# Side-chain preferences of a minibinder against a Parabacteroides DUF3859 protein

The surface covered by the binder combines exposed β-strands with neighbouring loops, and mixes aromatic and other nonpolar side chains with acidic ones. It belongs to a DUF3859 domain-containing protein from unclassified Parabacteroides, and the sequence used may represent a single domain.

Target sequence: MPKIAPVFSIKSYGLYTAWDRGSKDLPKIIKHTLDIPAELGVEFGFILSVKKGKGEILEYCIDHPPFCDEDGKVMPPFVGTYFVNSNDFEFFLGDTIWEPADDKRGTWTLVVSYKGKEVARKCFNIF

Starting 64-residue minibinder: MRYKLIKDKITGKIVAKTYVDSEGERRYYQVYDGEEYRIPESRFNFIKNNLEAAGALEIEIVDE

Computed backbone of the complex, before any changes:
Amino acid sequence: MPKIAPVFSIKSYGLYTAWDRGSKDLPKIIKHTLDIPAELGVEFGFILSVKKGKGEILEYCIDHPPFCDEDGKVMPPFVGTYFVNSNDFEFFLGDTIWEPADDKRGTWTLVVSYKGKEVARKCFNIF
Amino acid sequence: MRYKLIKDKITGKIVAKTYVDSEGERRYYQVYDGEEYRIPESRFNFIKNNLEAAGALEIEIVDE
Repeated sequence: MPKIAPVFSIKSYGLYTAWDRGSKDLPKIIKHTLDIPAELGVEFGFILSVKKGKGEILEYCIDHPPFCDEDGKVMPPFVGTYFVNSNDFEFFLGDTIWEPADDKRGTWTLVVSYKGKEVARKCFNIF
Repeated sequence: MRYKLIKDKITGKIVAKTYVDSEGERRYYQVYDGEEYRIPESRFNFIKNNLEAAGALEIEIVDE
């Protein structure tokens, strides 16, 4: 029987409540916006909905301004994978502004891929 | 020296590590494409927690 392809949609994007790492709950949307203030502790990104994708693997890439590590090396893109554990799956892709906030200003491009093809993208301007 | 390695178990790649240096100071690194980038503890914990949320976290302890 042919496989049913997963269905991807961005459920929300912008500013979120702080992510509680001890919670099973995703952060909650505060404001839909692509313009993010460069302030410590600000949580931004998007929630992606994935239907009919149980057992699939997603890849993500967060491209960011060329801020440096503690030794002055330019930080690489943030990359990783997500395991889809249900057929009605949601996850948050994003970051929290950390010290120093000023060098986080610029364009942040968040991309999710499935089997080498882009399935979601948002570009945020950290100001 | 004892390293704690944070691995993405889906790709098998080391993505972060921490160890205590010869002066007793704990150092934290993001690892990308064979290179190390020195990061604060908060970013190390952020990477670890993101991998856990993604269902990809594996921790390995290595003595060198």

At the outset, the binder's third and fourth strands lie against the target stretch from Asp69 to Val79. Its first strand and adjoining loop meet target Ile57, Thr81 and Phe83, while its helix reaches Trp19, Arg21, Tyr82, Phe83, Asp95 and Trp98.

All structures and outcomes here are computed from models of the interface, not measured. Each variant mutates the binder and is compared with the incumbent, the best design up to that point.

## 1. Position 51

Changing leucine 51 to proline makes predicted affinity fall sharply. Neither residue holds a persistent contact with the target, but proline lacks a backbone NH and probably distorts the helix here. The binder settles differently, losing contacts with target Ile57, Phe78 and Thr81 while gaining others around Trp98. The starting design remains the incumbent.

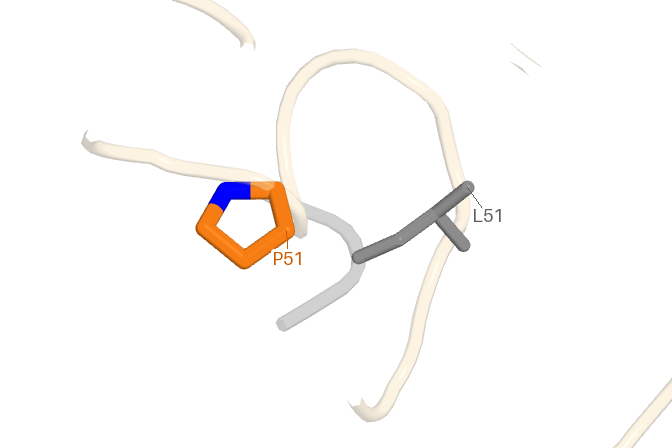
Leucine 51 to proline, with old side chains gray, new ones orange and target residues blue in all close-ups, though here none is near enough to draw. Here and below, any dashes link polar atoms that lie close in one sampled model; the text counts only contacts that most of the models share.

## 2. Position 43

Predicted affinity falls when arginine 43, in the helix, is changed to valine. Arginine forms a salt bridge with target Asp95 and rests against Trp98. Valine keeps Trp98 and adds Phe78, but this nonpolar contact apparently cannot replace the charge pair. The mutation is discarded.

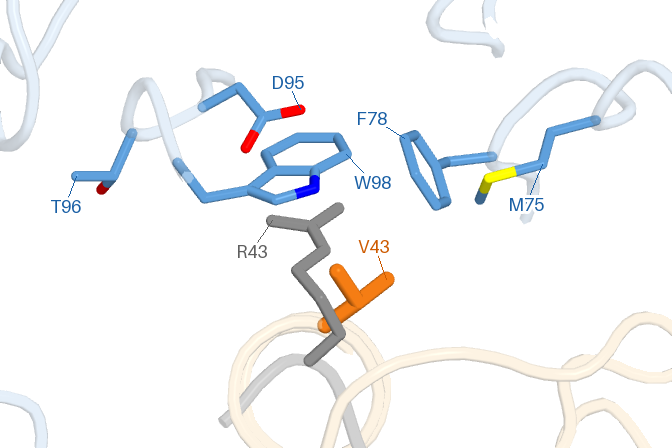
Arginine 43 to valine, with target Phe78, Asp95 and Trp98.

## 3. Position 43

With arginine 43 changed to glutamine, predicted affinity falls steeply. The variant cannot be placed reliably on the target and is dropped. Glutamine may fare so poorly because it offers neither arginine's charge nor valine's nonpolar surface.

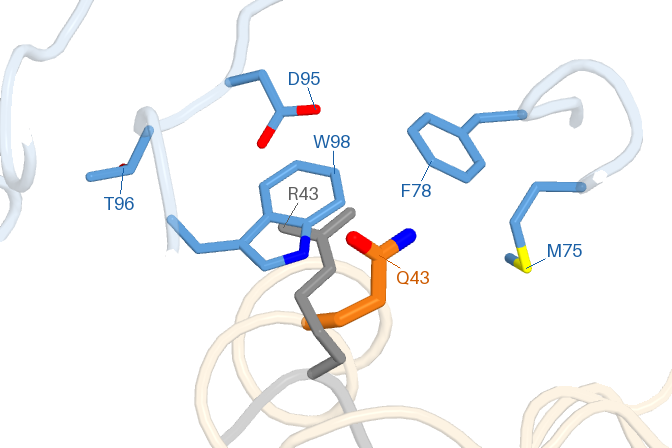
Arginine 43 to glutamine, with target Phe78, Asp95 and Trp98.

## 4. Positions 36 and 53

Mutating glutamate 36 to serine and alanine 53 to isoleucine lowers predicted affinity. Strand position 36 loses its backbone hydrogen bond to target Lys73. In the helix, Ile53 extends beyond target Trp19 to Leu26, Asn85 and Phe89, but the binder moves and gives up contacts with Ile57, Phe78 and Thr81. Neither mutation can be blamed alone, and neither is kept.

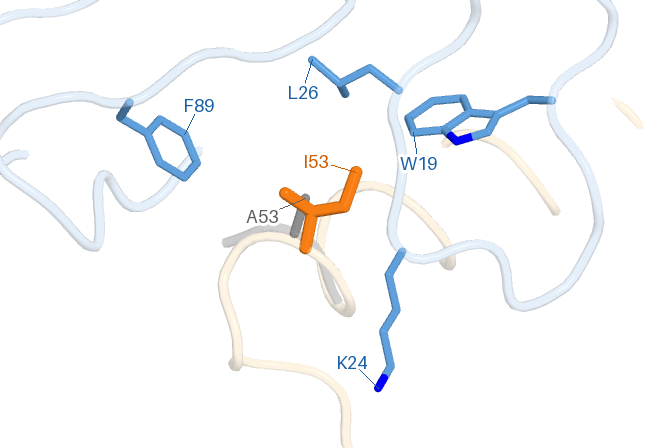
Alanine 53 to isoleucine near target Trp19, Leu26 and Phe89, with the old binder overlaid on the new pose.

## 5. Position 46

The change of phenylalanine 46 to leucine brings a fall in predicted affinity. Phenylalanine lies against target Asp95, whereas leucine touches Arg21 instead. A flat ring may fit this part of the helix interface better than a branched chain, and phenylalanine stays.

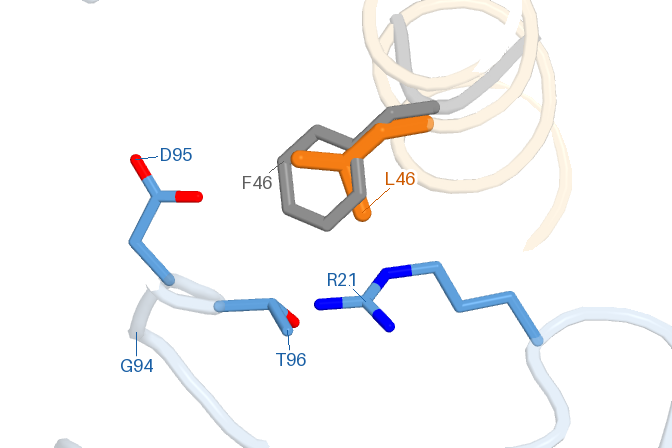
Phenylalanine 46 to leucine, with target Arg21 and Asp95.

## 6. Positions 8 and 38

Predicted affinity falls heavily on changing aspartate 8 to leucine and arginine 38 to methionine. No dependable binding arrangement emerges. The nonpolar replacements cannot reproduce Asp8's hydrogen bond to target Thr81 or Arg38's salt bridges with Glu70 and Asp71. Either loss could be responsible, and both mutations are rejected.

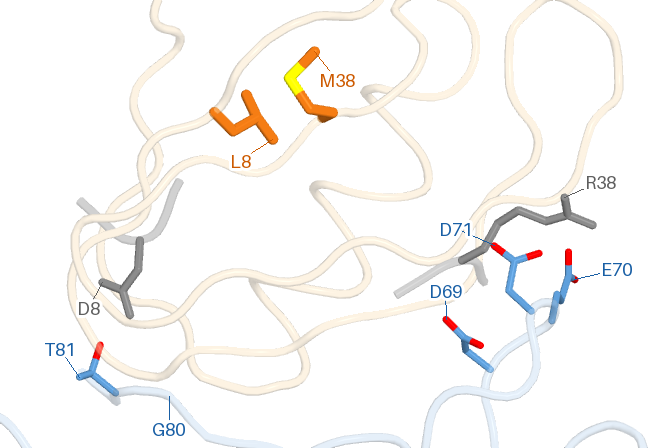
Aspartate 8 to leucine and arginine 38 to methionine, overlaid on the earlier pose beside target Thr81 and Asp69 to Asp71.

## 7. Position 40

Changing proline 40 to arginine raises predicted affinity. The loop proline only grazes target Glu70, while arginine lies along it and forms salt bridges with Glu70 and Glu99. Although binder Arg38 gives up its own bridge to Glu70, a long cation seems well suited to this acidic patch. This variant becomes the incumbent.

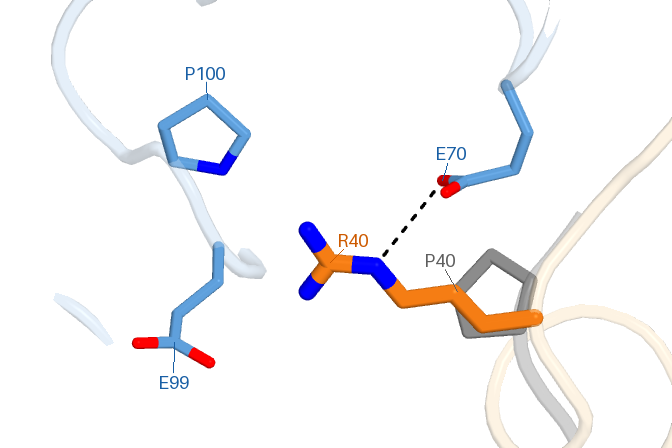
Proline 40 to arginine, with target Glu70 and Glu99.

## 8. Position 37

When tyrosine 37, on the fourth strand, is changed to leucine, predicted affinity falls. Both touch target Asp69, Lys73, Met75 and Pro76, but with leucine, nearby binder residues lose contacts with Lys73, Pro77 and Phe78. The broader ring may help seat the whole sheet, and tyrosine is retained.

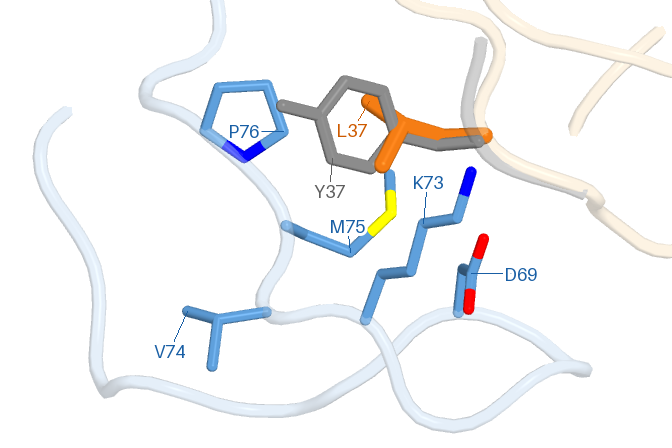
Tyrosine 37 to leucine, with target Asp69, Lys73, Met75 and Pro76.

## 9. Position 53

Mutating alanine 53 to serine leaves predicted affinity about the same. Serine preserves the contact with target Trp19 and adds a hydrogen bond to the Arg21 backbone, which may merely replace a bond to water. The incumbent keeps alanine.

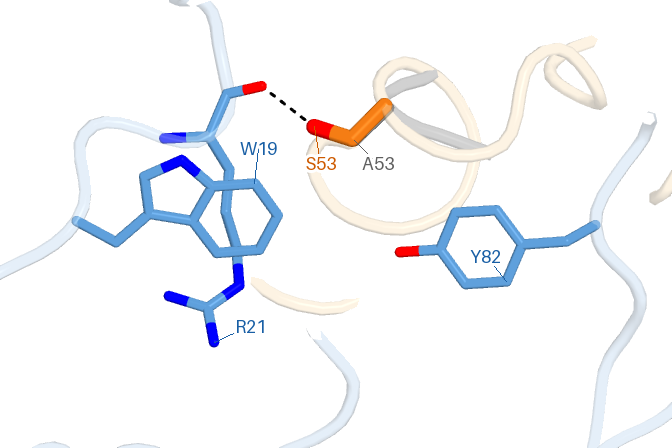
Alanine 53 to serine, with target Trp19 and Arg21.

## 10. Position 10

Predicted affinity rises with the change of isoleucine 10 to phenylalanine. This loop position still meets target Ile57, Thr81 and Phe83, and the larger ring probably covers that mostly nonpolar patch more fully. Binder Asp8 also engages Thr81 more closely, now bonding to its backbone too. Phe10 joins Arg40 in the incumbent.

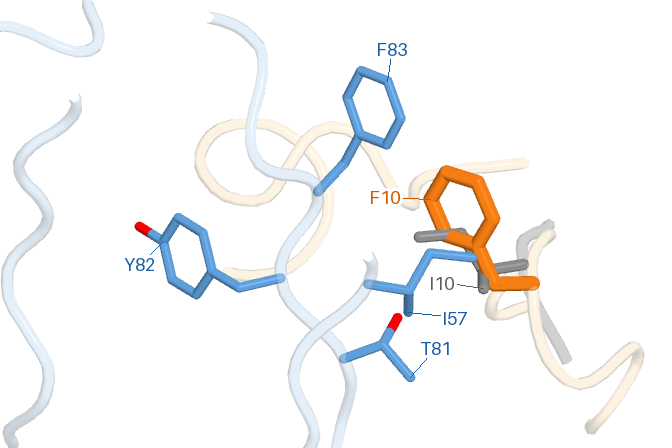
Isoleucine 10 to phenylalanine, with target Ile57, Thr81 and Phe83.

## 11. Positions 10 and 56

Returning phenylalanine 10 to isoleucine while changing alanine 56 to asparagine makes predicted affinity fall. Asn56, in a loop, hydrogen-bonds to target Thr81, which alanine scarcely reaches. However, Ile10 retains only Ile57, and binder Ala54 loses its backbone bond with target Phe83. The reversion plausibly contributes, but asparagine's own effect is unresolved. The pair is set aside.

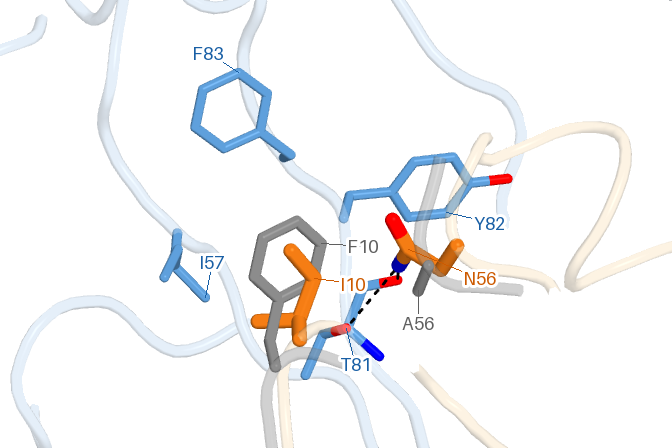
Phenylalanine 10 to isoleucine and alanine 56 to asparagine, with target Ile57, Thr81 and Phe83.

## 12. Positions 49 and 53

Together, asparagine 49 to glutamine and alanine 53 to glutamate hardly alter predicted affinity. Gln49 stays against target Arg21 and adds a hydrogen bond to its backbone, while position 53 trades Trp19 for Arg21. Gains and losses along the helix may cancel, and the incumbent stands.

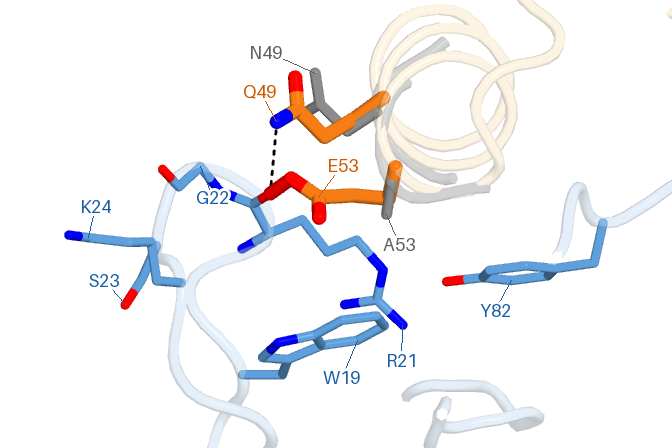
Asparagine 49 to glutamine and alanine 53 to glutamate, with target Trp19 and Arg21.

## 13. Positions 30 and 46

Changing glutamine 30 to tyrosine and phenylalanine 46 to histidine produces a rise in predicted affinity. On the third strand, Tyr30 keeps glutamine's contacts with target Met75 and Phe78, adds Pro76, and hydrogen-bonds to the backbone of Pro77 and Val79. His46 remains against target Arg21, which Phe46 also touches in the incumbent, and turns simple contact with Asp95 into a hydrogen bond. Both offer a ring with a polar group, although their contributions cannot be separated. Both are carried forward.

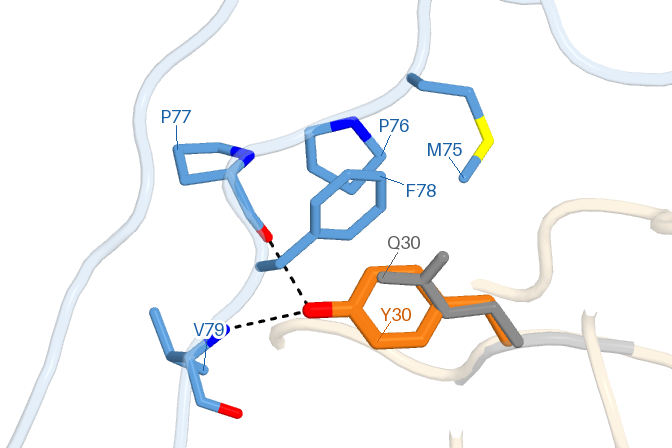
Glutamine 30 to tyrosine, with target Met75 to Val79.

## 14. Position 36

Predicted affinity holds steady when glutamate 36 is changed to isoleucine. The hydrogen bond to target Lys73 comes from the binder's backbone and survives, suggesting that the side chain matters little. Glutamate is kept.

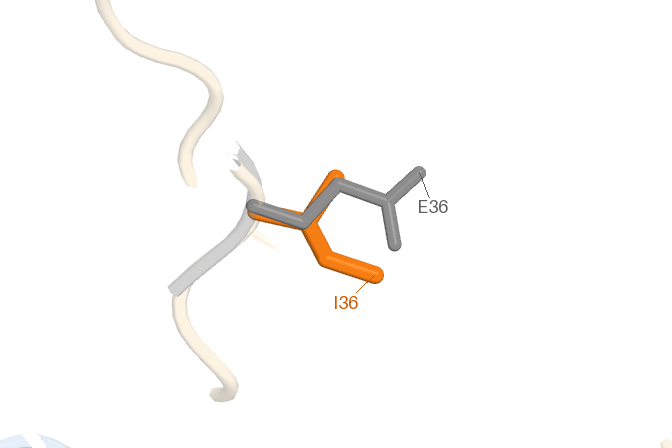
Glutamate 36 to isoleucine, with no target residue close enough to draw.

## 15. Position 38

The mutation of arginine 38 to histidine has little effect on predicted affinity. The strand's backbone bonds to target Asp69 and Glu70 persist, and a hydrogen bond replaces the salt bridge with Asp71. A polar partner seems sufficient here, at least with binder Arg40 nearby. Arg38 remains.

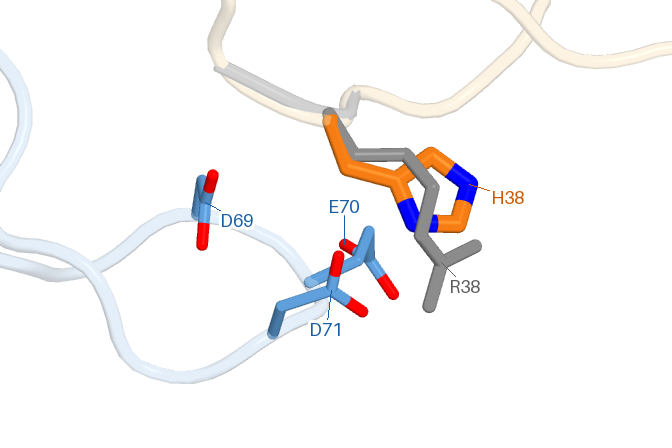
Arginine 38 to histidine, with target Asp69, Glu70 and Asp71.

## 16. Position 36

Shortening glutamate 36 to aspartate leaves predicted affinity essentially level. The backbone bond to target Lys73 again survives, as it does with isoleucine. The mutation is not adopted.

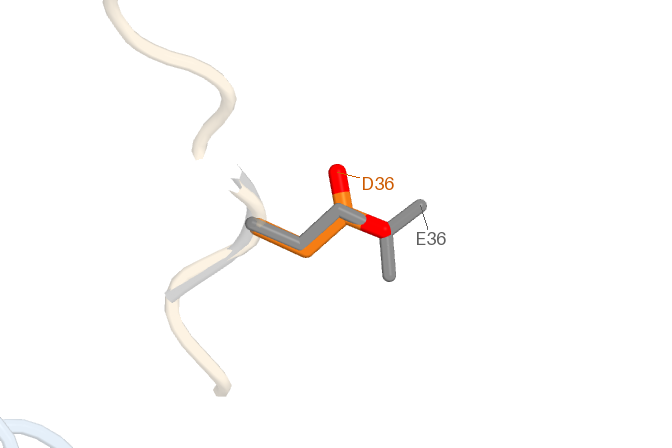
Glutamate 36 to aspartate, with no target residue within drawing range.

## 17. Position 43

With arginine 43 changed to lysine, predicted affinity is about unchanged. Lysine maintains the salt bridge with target Asp95 and the contact with Trp98, and also touches Phe78. Set beside valine and glutamine, this points to positive charge as the key property. The incumbent retains arginine.

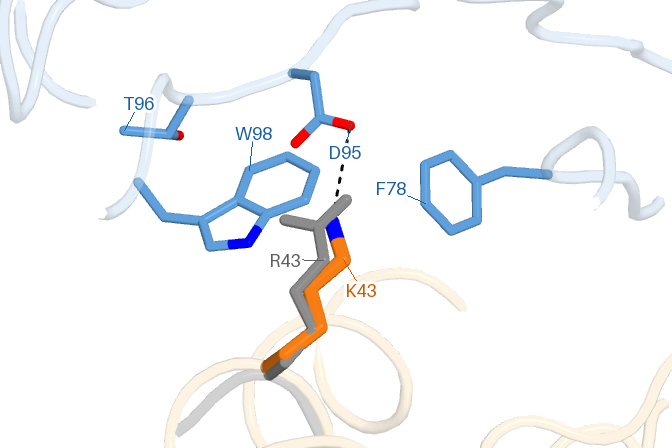
Arginine 43 to lysine, with target Phe78, Asp95 and Trp98.

## 18. Position 35

Changing glutamate 35 to proline makes no appreciable difference to predicted affinity. In the incumbent, this fourth-strand glutamate only brushes target Lys73, so proline's lack of lasting contact probably costs little. Glu35 stays.

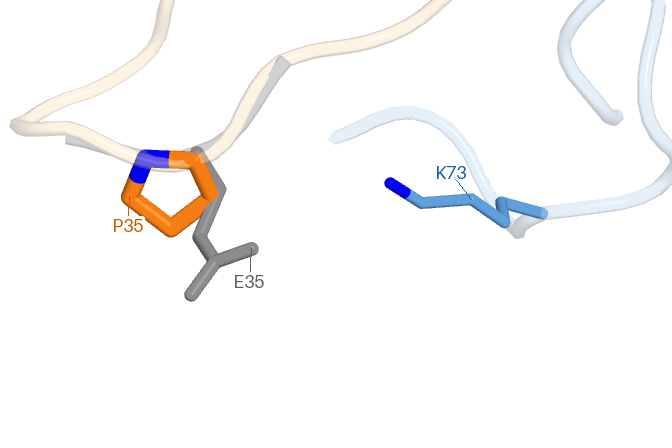
Glutamate 35 to proline, with target Lys73.

## What the target wants from a binder

The best design is variant 13, which carries proline 40 to arginine, isoleucine 10 to phenylalanine, glutamine 30 to tyrosine and phenylalanine 46 to histidine. Its modelled interface is confident, and its predicted affinity is far above that of the start.

Final sequence: MRYKLIKDKFTGKIVAKTYVDSEGERRYYYVYDGEEYRIRESRFNHIKNNLEAAGALEIEIVDE

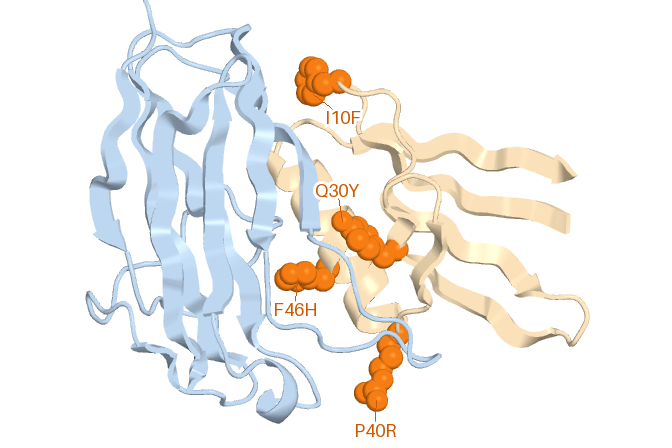
The final complex, with the target pale blue, the binder pale orange and side chains that differ from the start as orange spheres.

The predictions favor aromatic side chains over the target's nonpolar patches: binder Phe10 against Ile57 and Phe83, and Tyr37 against Met75 and Pro76. They also favor cations facing its acids, with arginine at 40 for Glu70 and arginine or lysine at 43 for Asp95. Tyr30 and His46, supported only as a pair, combine rings with hydrogen bonding.

The modelled interface also rests on binder Asp8 at target Thr81, arginine or histidine at 38 beside Asp71, and backbone bonds from binder positions 36, 38 and 54. Side chains at 35 and 36 appear more permissive, and 53 accepts serine.

The predictions disfavor proline at helix position 51, uncharged residues at 43, leucine at 37 or 46, and making 8 and 38 nonpolar together. Extra contacts alone do not ensure higher predicted affinity, particularly when established ones are displaced.